Editing a nanobody against CinA

The target is the damage-inducible protein CinA from Alphaproteobacteria, possibly a single domain of it: MNFDKKTYTLASDIIKISSRIGHRIIVAESCTGGLISAALTEVSGAGKVIEGGFFVYSNEMKFKQLGISEDLYMEYGSVSKEMAYQMAHGALENSNANIALGVTGIAGPTGGTPEKPVGLVHICALQKNGDKFEMKYIFRGEDRSGIRMKTVGEALTILKQIIDKNQYA

The starting nanobody, numbered sequentially along the chain, is: QVQLQESGGGLVQAGGSLRLSCAASGSVFSLYRLTWYRQAPGKQREWVATMLLANYELYASSVEGRFTLSRDNAKNTVYLQMNSLKPEDTAVYYCNLSRRGKQYWGQGTQVTVSS

A model of the two together, with the target as the first chain:
Amino acid sequence: MNFDKKTYTLASDIIKISSRIGHRIIVAESCTGGLISAALTEVSGAGKVIEGGFFVYSNEMKFKQLGISEDLYMEYGSVSKEMAYQMAHGALENSNANIALGVTGIAGPTGGTPEKPVGLVHICALQKNGDKFEMKYIFRGEDRSGIRMKTVGEALTILKQIIDKNQYA
Amino acid sequence: QVQLQESGGGLVQAGGSLRLSCAASGSVFSLYRLTWYRQAPGKQREWVATMLLANYELYASSVEGRFTLSRDNAKNTVYLQMNSLKPEDTAVYYCNLSRRGKQYWGQGTQVTVSS
């Protein structure tokens, strides 16, 4: 797996800093297919930091593995800030991690609507103390692989910002 | 094991207000999904509102703007403030605590809204 230098540098910093402060990270992925987890585990020493991950591609897997509410799925859909939050929350409740990411989106080329276009991605980072960070992206002009790799980059950027803040707290 | 106790139900005229309480026992309250459901006689149980970690609150469209969740961490209690009540809100209200596929239910509290 060849991640670009920026992605590897972010992952390396995340692993180094989180290892030093004793924080563990878990990732719940849908549209990225495990690429965020792969980027983080590319770094030597990741085993001290990475709690694990959930690849919850089908809605049934989101319900089964993360305990996500079917009622909330029916209300907000599988690509929404609410789903990203629930994915992060479920990952925390089913692990010993200090920080969870929840990532859901429409990588295309199909599956978009005018309201939820191809390239729409929601990311939620949630900490055990309840602190959260939520971002919405629309990655225009990208093919399926481009949307997925841009999502990896943004997810790692968010993690880096969180652990930077945590190390000085 | 987690035990839940609802309270605060009653009879109220349309346009009125009630505050429901769901008190939970247990030390891991902060990671639980706490959901209010309601069920009128002869109808299916209906999702009303969910409180997630850090007071993340979600509402069914039928109650959004009228119902508000809040919590008191010292008492391990979540509240459902119900304003502008309508006869259609008449139901038994249940709180549900969910974690890792396990669910805990309270006994329910009756809300009756007269026209």

Nothing here is measured: every structure and every effect on binding is a model's prediction.

The first step is L52R, in the nanobody's CDR2, and predicted affinity falls sharply. The leucine rests against the target's Y85 and H89, whereas with arginine the model cannot place the nanobody reliably. A long, charged side chain probably suits those two rings less well than a compact hydrocarbon.

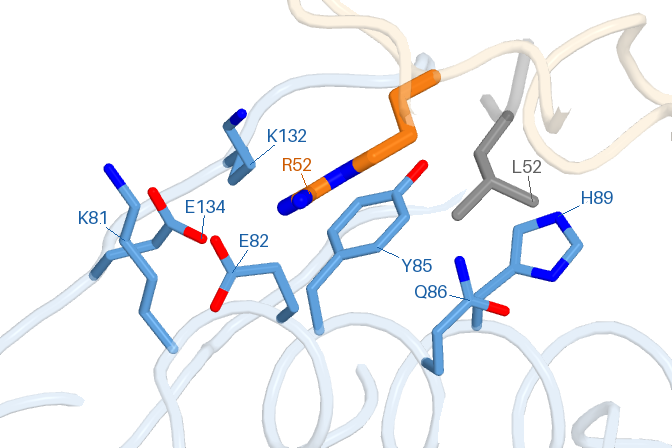
L52R near the target's Y85, Q86 and H89, with the old side chain in gray, the new one in orange and target residues in blue. These views use one predicted model apiece and draw its polar contacts as dashes; the description keeps to bonds found in a majority of the models.

Next comes R100S in CDR3, which is expected to hurt. The arginine lies against the target's E93, hydrogen bonding to it through its own backbone and also reaching the backbone of E93. Serine leaves the binding position uncertain, perhaps because it is too short to span that gap.

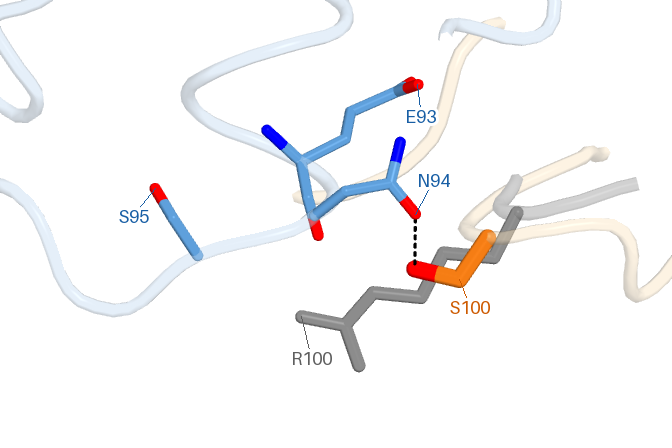
R100S beside the target's E93, N94 and S95.

Pairing L31V in CDR1 with G101L in CDR3 is predicted to be strongly beneficial. L31 made a backbone hydrogen bond to the target's H89; V31 instead nestles against H89, L92 and E93, while the nanobody's Y32 takes over the bond. L101 reaches the target's K64, where glycine had no lasting contact, and R100 adds a bond to the backbone of the target's S95. Better packing at either end could explain the gain, so neither edit gets sole credit. Both enter the parent sequence, the best design so far and the base for the next edit.

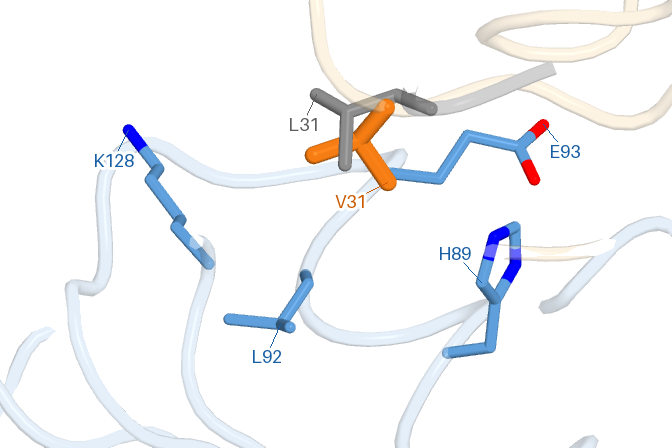
L31V among the target's H89, L92, E93 and K128.

A54G, in CDR2, is expected to enhance affinity. Alanine had no steady contact, and glycine only grazes the target's Y85 and G130. Its neighbor L53, however, gains a backbone hydrogen bond to the target's H89, and the nanobody's L58 regains contact with the target's E82. Glycine's flexibility may let the loop settle more closely. The edit is kept.

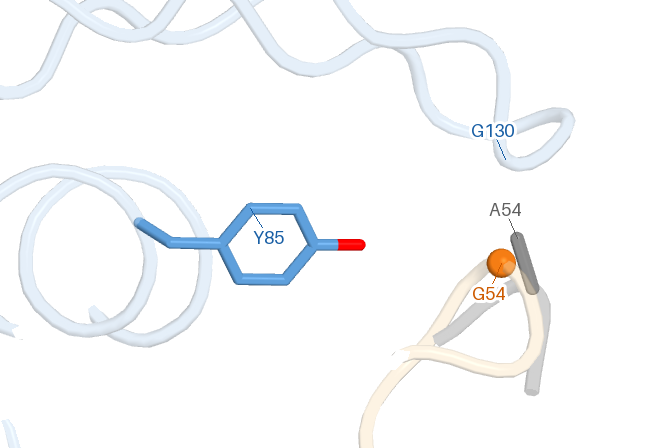
A54G near the target's Y85 and G130.

With V31I and R33N together in CDR1, predicted affinity drops steeply. In the parent sequence, V31 sits against the target's H89, L92 and E93, while R33 forms a salt bridge with E93 and hydrogen bonds to the backbone of L66, G67 and Q86. The variant yields no dependable complex. Asparagine lacks arginine's charge and reach, and isoleucine may crowd its site, but the two effects cannot be separated.

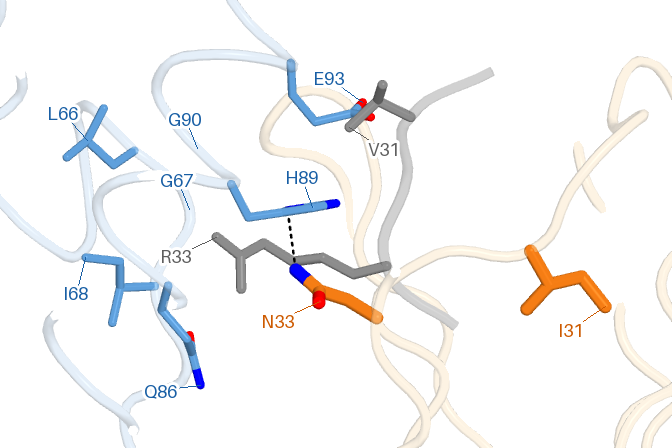
V31I and R33N with the target's L66, G67, Q86, H89 and E93.

The following step, S98Q in CDR3, is expected to help. Serine only brushed the target's E93, whereas glutamine hydrogen bonds to the backbone of the target's G67. The longer side chain seems to bring a polar group within reach of that loop. The nanobody's R100 also picks up a bond to the target's N96, though it loses contact with N94. Q98 joins the parent sequence.

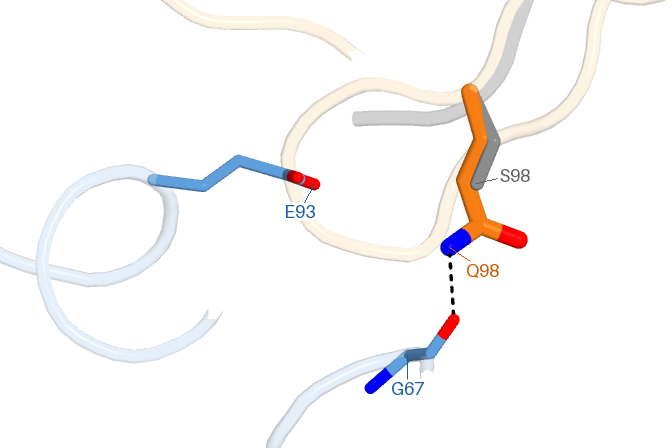
S98Q with the target's G67 and E93.

R100Y is predicted to be strongly deleterious. Arginine here makes hydrogen bonds with the target's E93, S95 and N96; tyrosine lies against E93 and N94 and keeps none of them. Taken with the serine result, this suggests that the site needs a long, flexible hydrogen bond donor and that bulk is no substitute.

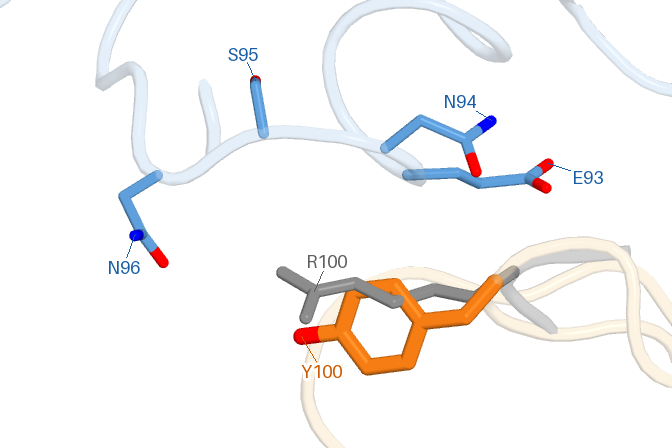
R100Y beside the target's E93, N94, S95 and N96.

Combining V31S with Y56L in CDR2 is expected to reduce affinity greatly. Valine was in contact with the target's H89 and E93, but serine hardly reaches E93, and the nanobody's Y32 loses its backbone bond to H89. Leucine at 56 still meets the target's Y85, as tyrosine did. A loosened CDR1 is a plausible cause, although this step cannot divide the cost between the edits.

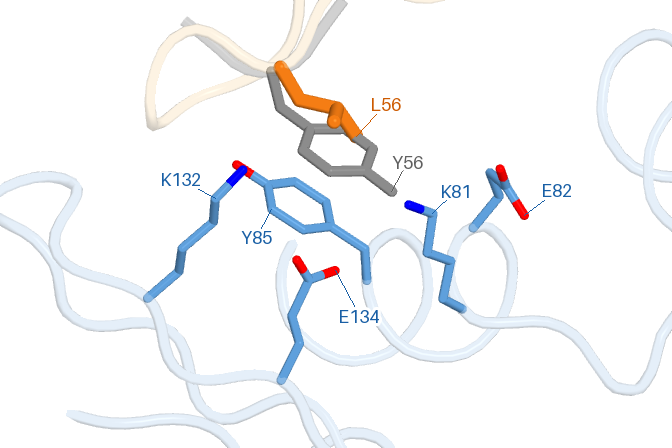
Y56L near the target's E82, Y85 and K132.

Predicted affinity rises with R99Q in CDR3. Both arginine and glutamine make only glancing contact with the target's E93, so this position's own contacts do not explain the result. Elsewhere, the nanobody's V31 now meets the target's L92 and K128, and Q98 settles against the target's G67, while R100 gives up its bond to N96. The benefit may be indirect, and the edit is carried forward.

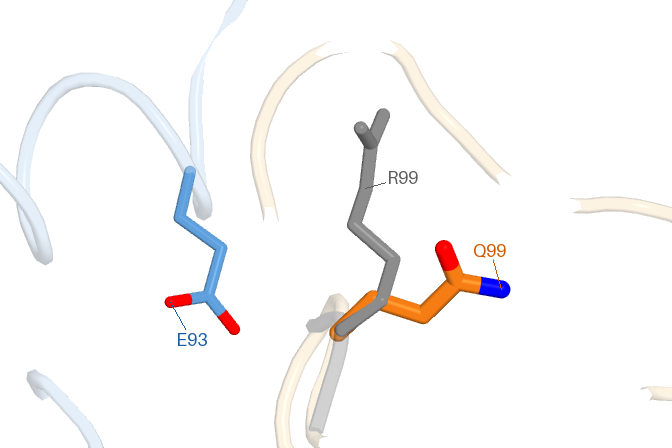
R99Q near the target's E93.

For Y56P, the model predicts a large loss of affinity. Tyrosine leans on the target's Y85, which proline scarcely reaches. The nanobody's R33 and L52 also lose the target's Q86, and L53 loses the target's L126. Proline both removes the aromatic ring and constrains the backbone, which may disturb the surrounding loop.

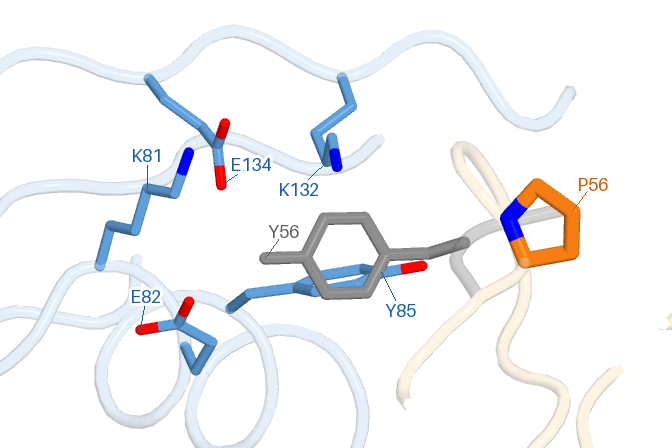
Y56P near the target's E82, Y85 and K132.

Y56L, now on its own, is expected to hurt. Leucine keeps tyrosine's contact with the target's Y85, and the nanobody's G54 gains a backbone bond to the target's K132, but L52 loses the target's Q86. A branched side chain may cover Y85 less well than a flat ring. The loss is smaller than with V31S alongside, hinting that serine had its own cost, though the parent sequence has since changed.

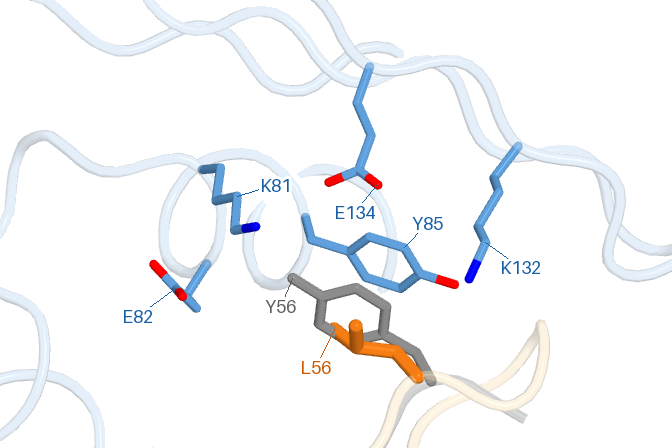
Y56L with the target's Y85, K132 and E134.

T50I, in CDR2, is predicted to be deleterious. Threonine and isoleucine both touch the target's L72, so the greasier side chain finds no new partner, while the nanobody's L52 again loses the target's Q86. The extra bulk may nudge the loop, but the contacts offer no firm explanation.

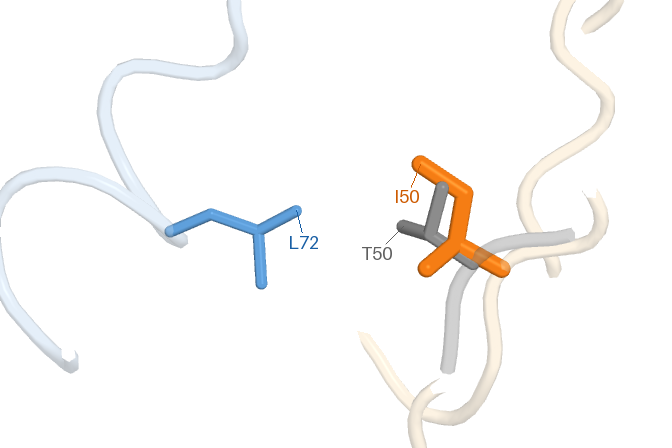
T50I beside the target's L72.

When L53Q and Y56F are made together, predicted affinity falls. Glutamine at 53 keeps the backbone bonds to the target's Y85 and H89, but trades leucine's contacts with L126 and K128 for one with H89. Phenylalanine stays on Y85 and also touches the target's E82. Losing the hydrophobic contact at 53 could be responsible, as could losing tyrosine's hydroxyl.

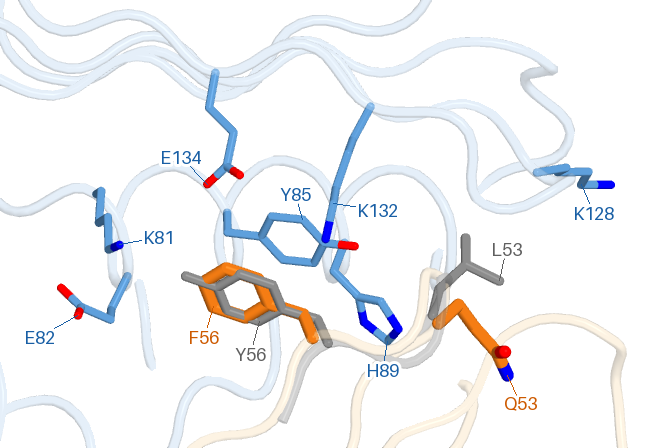
L53Q and Y56F among the target's E82, Y85, H89 and K128.

Y56D is expected to reduce affinity. In place of tyrosine's packing on the target's Y85, aspartate makes a backbone hydrogen bond to it and a salt bridge with the target's K132. It also sits close to the target's negatively charged E134, and the nanobody's L53 loses its backbone bond to Y85. The salt bridge apparently cannot repay the missing ring and the likely repulsion.

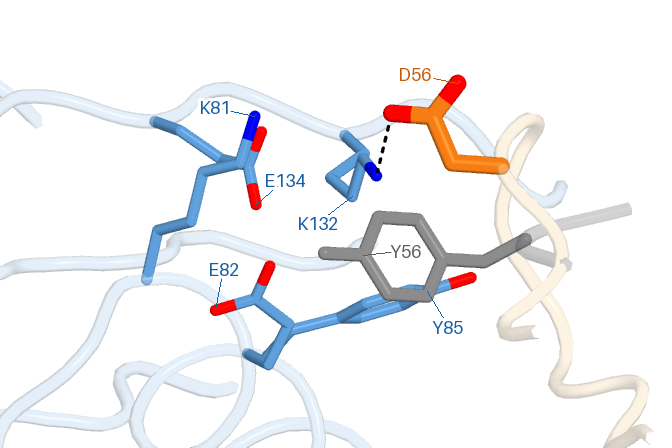
Y56D with the target's Y85, K132 and E134.

The model expects L52N to hurt. Asparagine retains leucine's contacts with the target's Y85 and H89 and turns the contact with Q86 into a hydrogen bond. Meanwhile, the nanobody's T50 and L58 both come away from the target's L72. As with arginine, a polar group seems a poorer match here than leucine, even with a bonding partner available.

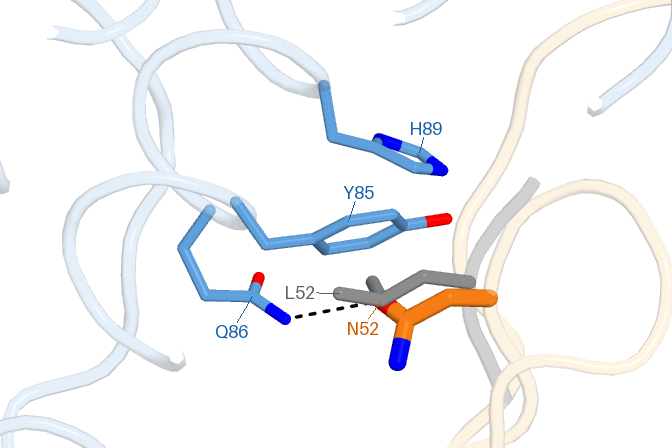
L52N among the target's Y85, Q86 and H89.

The best design overall carries L31V, A54G, S98Q, R99Q and G101L. It has a confidently modelled interface and is predicted to bind far better than the starting nanobody: QVQLQESGGGLVQAGGSLRLSCAASGSVFSVYRLTWYRQAPGKQREWVATMLLGNYELYASSVEGRFTLSRDNAKNTVYLQMNSLKPEDTAVYYCNLQQRLKQYWGQGTQVTVSS

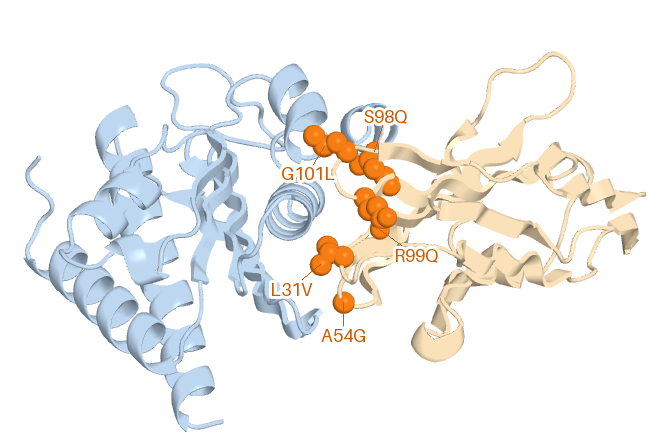
The final complex, with the target in pale blue, the nanobody in pale orange and side chains that differ from the start as orange spheres.

For this target, the predictions favor hydrophobic and aromatic cover along the helix bearing Y85, H89 and E93. On the nanobody, that means leucine at 52 and tyrosine at 56, with a flexible glycine at 54. Valine at 31 and leucines at 53 and 101 also feature, though these positions were only changed in paired edits. Backbone bonds from the nanobody's Y32 and L53 hold the target's H89, while W47, T50 and L58 cover the patch around the target's L72.

At the target's exposed backbone, the predictions favor long hydrogen bond donors: the nanobody's R100 at E93, and its Q98 and probably R33 at G67. Glutamine is also preferred to arginine at 99. They argue against polar or charged side chains at 52, a short or aromatic one at 100, isoleucine at 50, and leucine, aspartate or especially proline at 56, even when the replacement brings a new hydrogen bond or salt bridge.